How do you grip a patch of protein that mixes charge with grease? The site considered here, on a SPOR domain-containing protein from Aurantimonadaceae, sets acidic side chains beside leucines and a tyrosine, with arginines and accessible backbone nearby. A binder has to cover the nonpolar parts while giving the polar groups partners to replace the water they lose. All structures and outcomes here are computational, so each verdict rests on predicted scores rather than measured affinities.

The target sequence: MTRMLALAAAFAAIVTTGATPAQASGCGWYALGGAFQSRNAAYNQAGDLDASVYDLDDSDSPNAGKGFYVVALGPVRRSQANEYRREFRRNGVRSAYVKRMCFYGPRL

The starting binder, a nanobody: QVQLVESGGGLVQPGRSLRLSCAASGYSTALRTMAWYRQAPGKQRELVASITSQGEIKYADSVKGRFTISRDNGKNTVYLQMNSLKPEDTAVYYCNVNRNSYWGQGTQVTVSS

Predicted complex (target, then binder):
């Protein structure tokens, strides 16, 4: 008669206050305000638009793996993404568009 | 319809405190830089404080150490705690998403003896 020892692994919840680790950005609607191979160029555009920078290599994009950074706001509901696209267009990014996509990494 | 509604202004004596609130509706502010501006009679509107979506904060030199900006993304609201108020803080205070044309009506702050 073989007794199997069940090892109960207790996972201690680490509660941290003040600083939360960066999370994957996730799937949903994004407004996109440009794509750049230079991270500094992406940051400059993001600053101009009050938007965020994402690593496209960490996404479900068919252009993943090409070294692009995208300037975007999301994930949000589609109506909010459309409002962000209108803001980008008013700020000179006439090619701004809305797309449902996934980013697997955090905002940079 | 996007609205930003400021509240919490009033008439107070020098040295007292006020807390301003700005509630947004029709627009999610969580990913955006939020800012407080003020305009005194006969002057240009000036930046008082801003807070980015990542929590980075800037203050005008004239308010550093006396004013504190904060945000509550769950309530879609930004705050300005104003301590040690001076007569030169008298102005209409406005909140704004720091990249768009949406402004509220503002809230009057008057600091007088």
């Amino acid at each position: 008669m073989t007794r199997m020892l069940a090892l109960a692994a207790a996972f201690a919840a680490i509660v941290t206050t003040g600083a939360t680790p960066a999370q994957a950005s996730g799937c949903g609607w994004y407004a996109l305000g440009g794509a750049f191979q230079s991270r500094n160029a992406a940051y400059n555009q993001a600053g101009d638009l009050d938007a965020s920078v994402y690593d496209l290599d960490d996404s479900d994009s068919p252009n993943a793996g090409k070294g692009f950074y995208v300037v975007a706001l999301g994930p949000v509901r589609r109506s909010q993404a459309n409002e962000y696209r209108r803001e980008f267009r008013r700020n000179g990014v006439r090619s701004a568009y809305v797309k449902r996509m996934c980013f697997y990494g955090p905002r940079l | 319809q996007v609205q930003l509604v400021e509240s919490g202004g009033g008439l107070v004596q020098p040295g007292r405190s006020l807390r301003l609130s700005c509630a947004a509706s029709g627009y999610s502010t969580a990913l955006r830089t939020m800012a407080w501006y003020r305009q005194a009679p006969g002057k240009q509107r000036e930046l008082v404080a801003s807070i980015t979506s990542q929590g980075e904060i800037k203050y005008a030199d004239s308010v550093k150490g006396r004013f504190t900006i904060s945000r509550d993304n769950g309530k879609n609201t930004v705050y300005l705690q104003m301590n040690s108020l001076k007569p030169e803080d008298t102005a209409v205070y406005y909140c704004n998403v720091n990249r768009n044309s949406y402004w509220g009506q503002g809230t009057q702050v008057t600091v007088s003896s």

Residues are numbered sequentially along each chain, without an antibody numbering scheme. In the starting model, most contacts come from the binder's CDR1 loop, through Y27, S28, L31, R32 and T33. S53 in CDR2 hydrogen-bonds to target R107, and Y102 in CDR3 to target E83. Each candidate is made from, and compared with, the best design so far, called the parent sequence.

The first candidate combines Y27→R, N98→S and R99→S, and it scores far below the parent sequence. Binder Y27 normally lies against target E83, Y84 and E87 and hydrogen-bonds to E87, while binder N98 and R99 only graze the target. Arginine might seem a natural partner for those glutamates, but the calculation cannot place this candidate reliably, and the blame cannot be assigned to any one substitution.

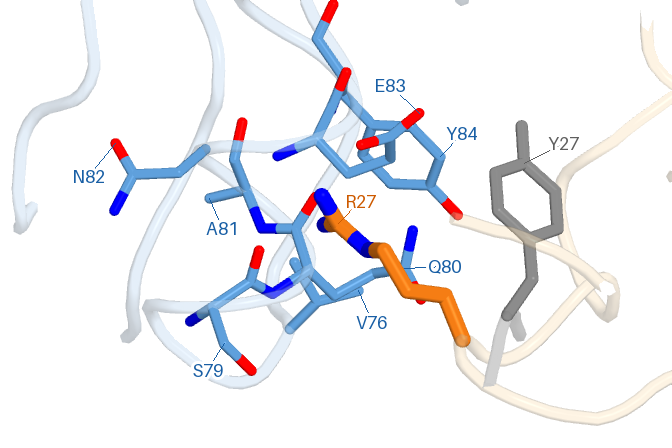
Y27→R overlaid on the parent pose near target Q80, E83 and Y84, with the old side chain in gray, the new one in orange and target residues in blue. Only one of the repeated predictions is pictured each time, with dashes for its possible hydrogen bonds; a bond that most other predictions lack is treated as absent in the text.

Next come L31→G, S53→R and R99→N, together predicted to weaken binding greatly. In the parent, binder L31 rests on target L73 and G74. Glycine removes that nonpolar cover, and arginine at 53 would put a positive charge near target R107, the serine's former partner. Either could hurt, as could the change at 99, but there is no trustworthy complex to inspect.

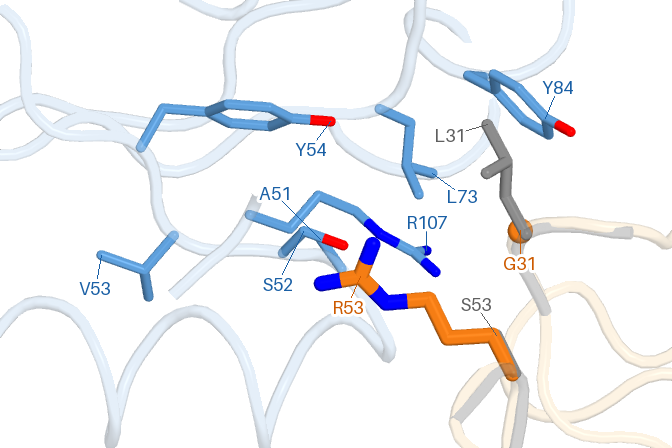
L31→G and S53→R overlaid on the parent pose, with target Y54, L73 and R107.

N98→G on its own is strongly disfavored by the calculation. Binder N98 only brushes target D50, so the contacts do not explain why the model loses a clear binding mode. Glycine may make CDR3 more flexible in this sequence, though that is a guess.

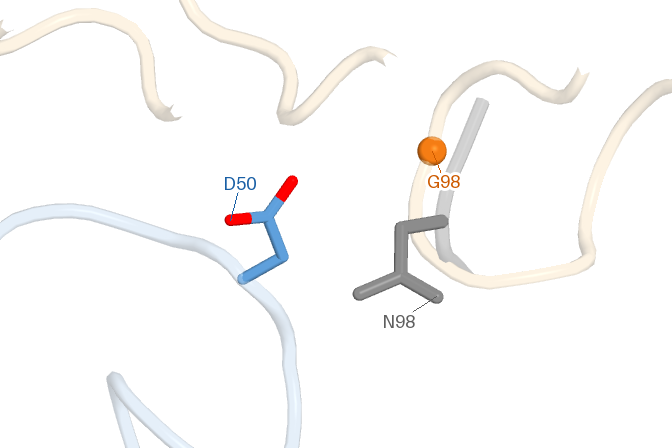
N98→G overlaid on the parent pose beside target D50.

With Y27→F, predicted affinity is much lower. Phenylalanine keeps the ring that lies along the target helix but lacks the hydroxyl that bonds to target E87. No dependable pose emerges after this small change, which suggests that the hydrogen bond matters and that a ring alone is insufficient.

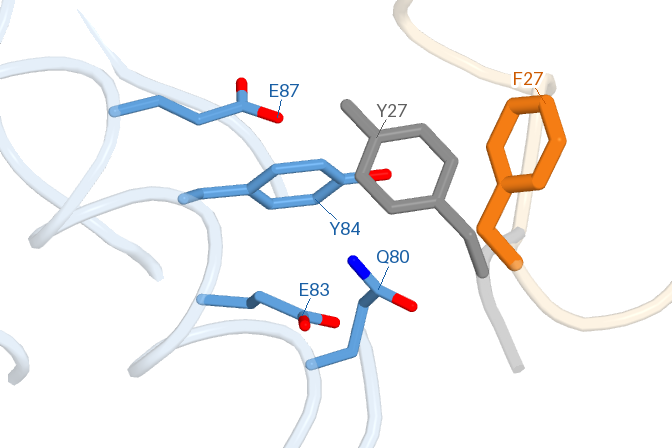
Y27→F beside target Q80, E83, Y84 and E87.

A candidate carrying Y27→F, S28→I and R32→H scores far below the parent. Binder R32 is a hub: it forms salt bridges with target D50 and E87, hydrogen-bonds to the backbone of L49 and D50, and leans on L73 and Y84. Histidine, shorter and mostly neutral, is unlikely to do all that. Binder S28 sits against target Q80 and bonds through its backbone to Q80 and Y84. The new arrangement is uncertain, and since Y27→F is already damaging alone, the cost of the other substitutions is unknown.

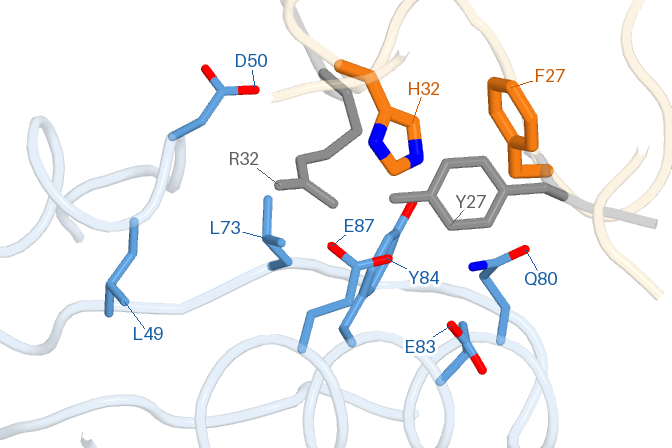
R32→H and Y27→F overlaid on the parent pose, with target D50, L73, Y84 and E87.

Changing the same positions by Y27→V, S28→I and R32→W is predicted to be very harmful. All the replacements are hydrophobic, and the binder gives up both the hydroxyl and the positive charge that face target E87. The model finds no convincing placement. Extra nonpolar surface is probably a poor trade where carboxylates need partners.

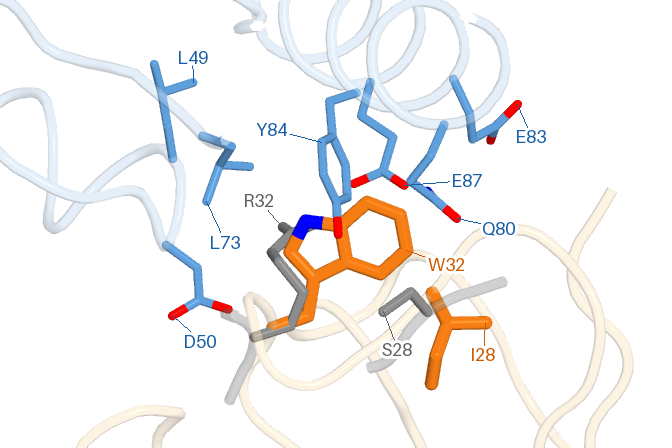
R32→W and S28→I overlaid on the parent pose, with target D50, Q80, Y84 and E87.

Another candidate brings together Y27→R, L31→I and R32→Y, and the calculation strongly disfavors it. In effect, the binder's tyrosine and arginine trade places, so CDR1 keeps its net charge, yet the docking becomes unreliable. It may matter exactly where the charge sits relative to target D50 and E87, although the reshaped side chain at 31 could also be responsible.

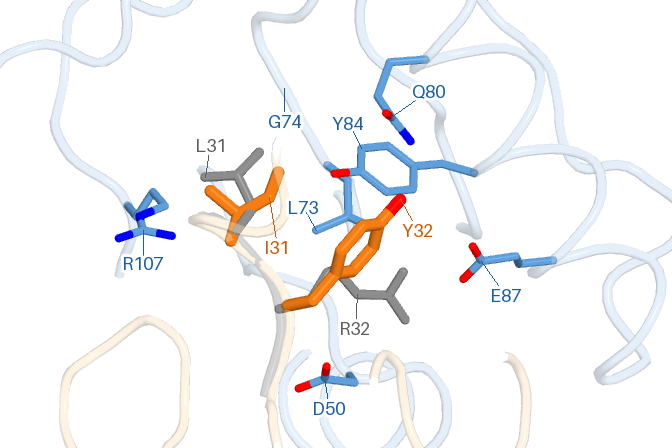
R32→Y and L31→I overlaid on the parent pose, with target D50, L73, G74 and E87.

L31→V alone is predicted to weaken binding sharply. Valine is still hydrophobic, but it is shorter than leucine and branches closer to the backbone. It may fail to reach target L73 and G74, or it may distort the loop. Without a credible pose, those possibilities cannot be separated.

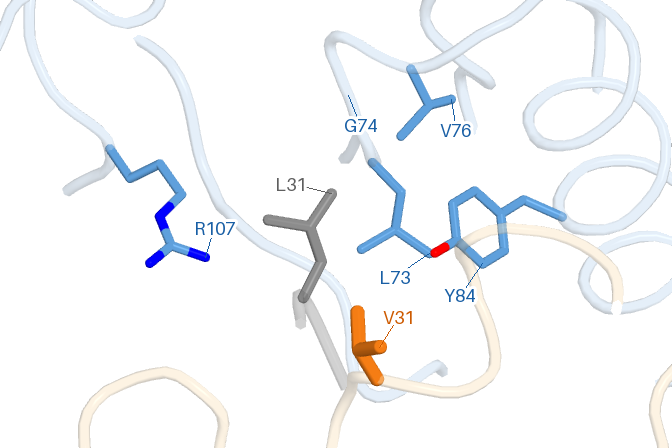
L31→V overlaid on the parent pose near target L73, G74 and V76.

At the same position, L31→H scores far below the parent sequence. A flat, polar ring replaces the aliphatic side chain on target L73 and G74, and the binder's placement is left in doubt. Roughly matching leucine's size seems insufficient when shape and polarity differ.

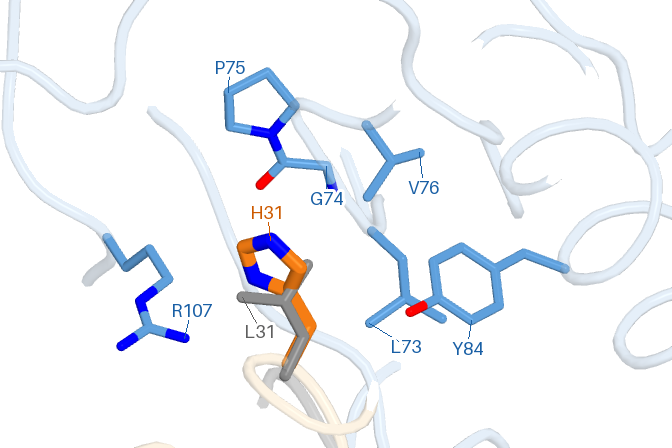
L31→H with target L73, G74, P75 and Y84.

The substitution L31→E lowers predicted affinity, plainly but less severely than valine or histidine does. Here there is a pose to read. Binder E31 hydrogen-bonds to the backbone of target G74, lies against G74 and R107, and forms a salt bridge with R107, while binder Y102 gains packing against target E83. The contact between position 31 and target L73 is gone, however. The new polar interactions probably do not repay that loss and the cost of stripping water from a carboxylate, a reminder that an attractive salt bridge need not improve a design.

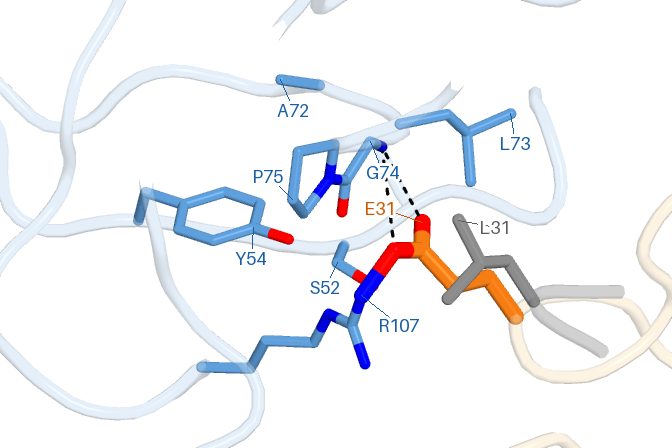
L31→E with target L73, G74 and R107.

Together, Y27→K, L31→F and R99→K are predicted to be very harmful. Lysine at binder position 27 offers charge to the target's glutamates but sacrifices the ring and hydroxyl, and phenylalanine at 31 brings more bulk toward target L73. No reliable complex results, so the individual effects remain hidden.

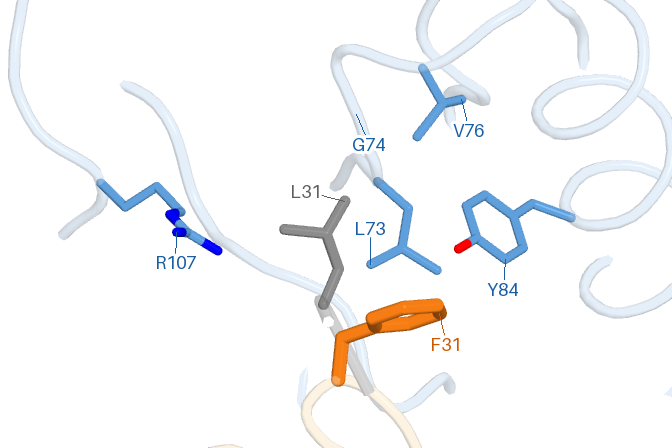
L31→F with target L73, G74, V76 and Y84.

For R99→Q, predicted affinity is much lower. Binder R99 makes only glancing contact with target G47, so the contacts say little about why the pose becomes uncertain. One possibility is that a positive charge here complements the nearby target D48 and D50 even without a direct salt bridge.

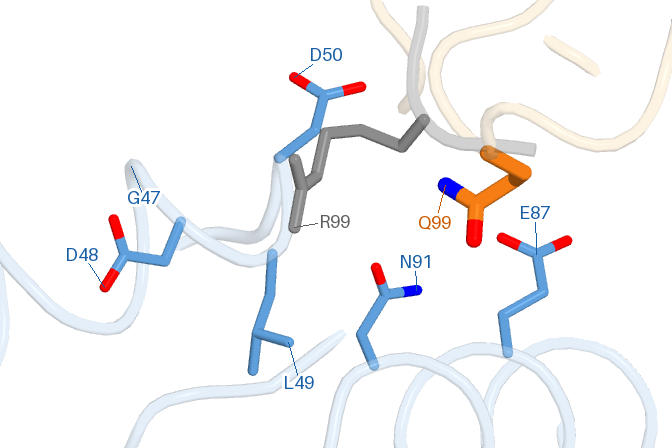
R99→Q overlaid on the parent pose near target G47, D48 and D50.

The next substitution, T33→I, is heavily disfavored by the calculation. Binder T33 hydrogen-bonds to target D50 through both its backbone and its side chain. Isoleucine keeps the branched shape but has no hydroxyl, and the model cannot settle on a binding mode. A hydrocarbon is likely a poor neighbor for that aspartate.

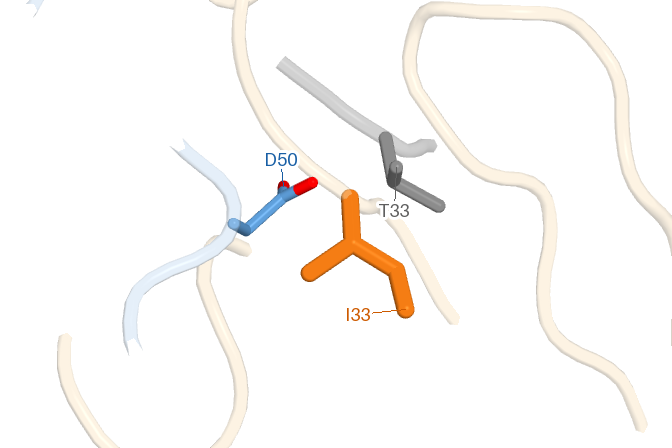
T33→I beside target D50.

R99→K, now on its own, is predicted to strengthen binding. The contacts hardly change: the binder's lysine grazes target D48 as well as G47, too little to explain the gain. Set beside the glutamine result, this suggests that positive charge is useful here and that lysine presents it better. It also shows that a helpful substitution can hide in a poor combination, as this one does alongside Y27→K and L31→F. The K99 candidate becomes the parent sequence.

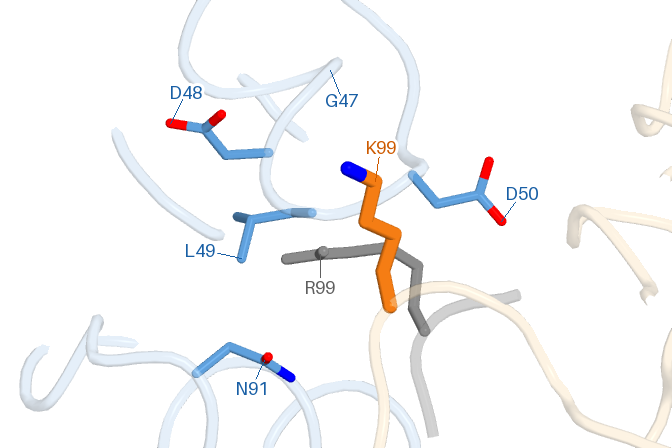
R99→K with target G47, D48, L49 and D50.

On that background, M34→K, N98→G and S101→M together score above the parent. Binder S101 has no steady contact with the target, whereas M101 settles against target L49, a sensible pairing of flexible methionine with leucine. Binder position 34 makes no lasting contact before or after, and G98 just brushes target D50. Elsewhere, binder Y102 trades a hydrogen bond with target R90 in the K99 parent for one with E87, binder S53 regains its bond to target R107, and binder S28 loses its packing against target Q80.

The new nonpolar contact is a plausible source of the gain, but no candidate isolates it. N98→G, so damaging alone, is accommodated here, so its effect apparently depends on the surrounding sequence. All three substitutions join K99 in the parent sequence.

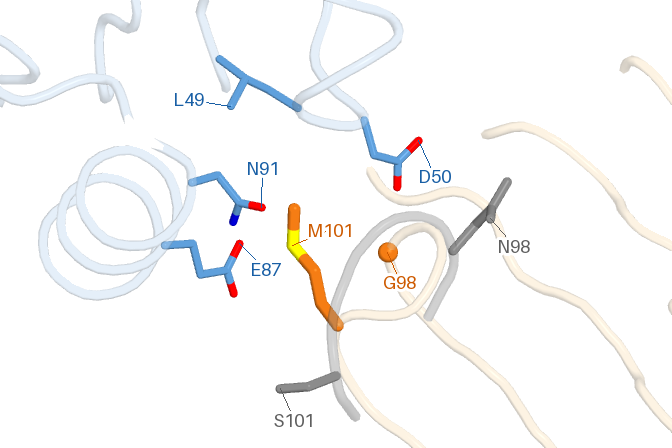
S101→M and N98→G, with the previous binder overlaid on the new pose, near target L49, D50, E87 and N91.

Y27→P scores far below this updated parent. Proline removes the aromatic surface that meets target E83, Y84 and E87, along with the hydrogen bond to E87, and it constrains the CDR1 backbone. Any of these could explain why no well-defined complex is predicted, and the parent keeps Y27.

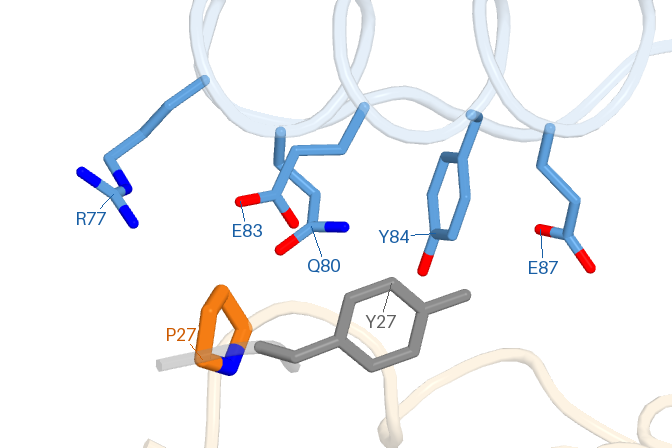
Y27→P with target Q80, E83, Y84 and E87.

The best design overall therefore carries M34→K, N98→G, R99→K and S101→M. It scores above the starting nanobody, and its interface is predicted with moderate confidence.

Its sequence: QVQLVESGGGLVQPGRSLRLSCAASGYSTALRTKAWYRQAPGKQRELVASITSQGEIKYADSVKGRFTISRDNGKNTVYLQMNSLKPEDTAVYYCNVGKNMYWGQGTQVTVSS

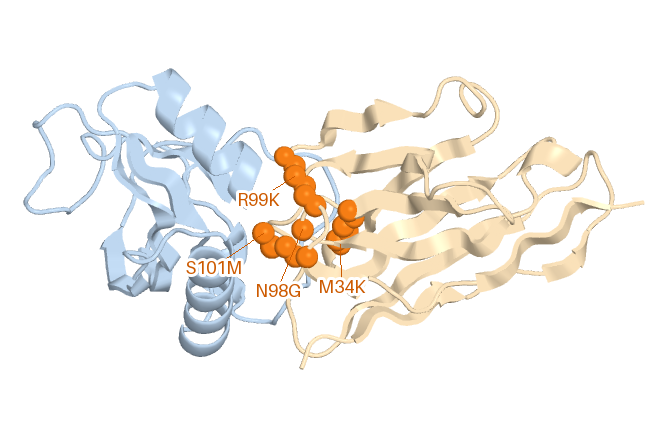
The whole final complex, with the target in pale blue, the binder in pale orange and the side chains that differ from the start as orange spheres.

For this target, the predictions favor a binder anchored by CDR1. They prefer tyrosine at 27, with its ring on the target helix and its hydroxyl on E87, leucine at 31 to cover target L73 and G74, and threonine at 33 to hydrogen-bond with target D50. Arginine at 32, bridging target D50 and E87, also looks worth keeping, as do the serines at 28 and 53, although these positions are only ever changed in combinations.

In CDR3, the predictions favor a positive side chain at 99, preferably lysine, which in the final model bonds to the backbone of target G47 and lies against D50. The preferred combination also sets methionine 101 on target L49 and tyrosine 102 on target E87, with binder K34 and G98 alongside. The predictions disfavor removing the hydroxyls that face the target's carboxylates, making position 31 shorter or polar, neutralizing position 99, and introducing glycine at 98 by itself.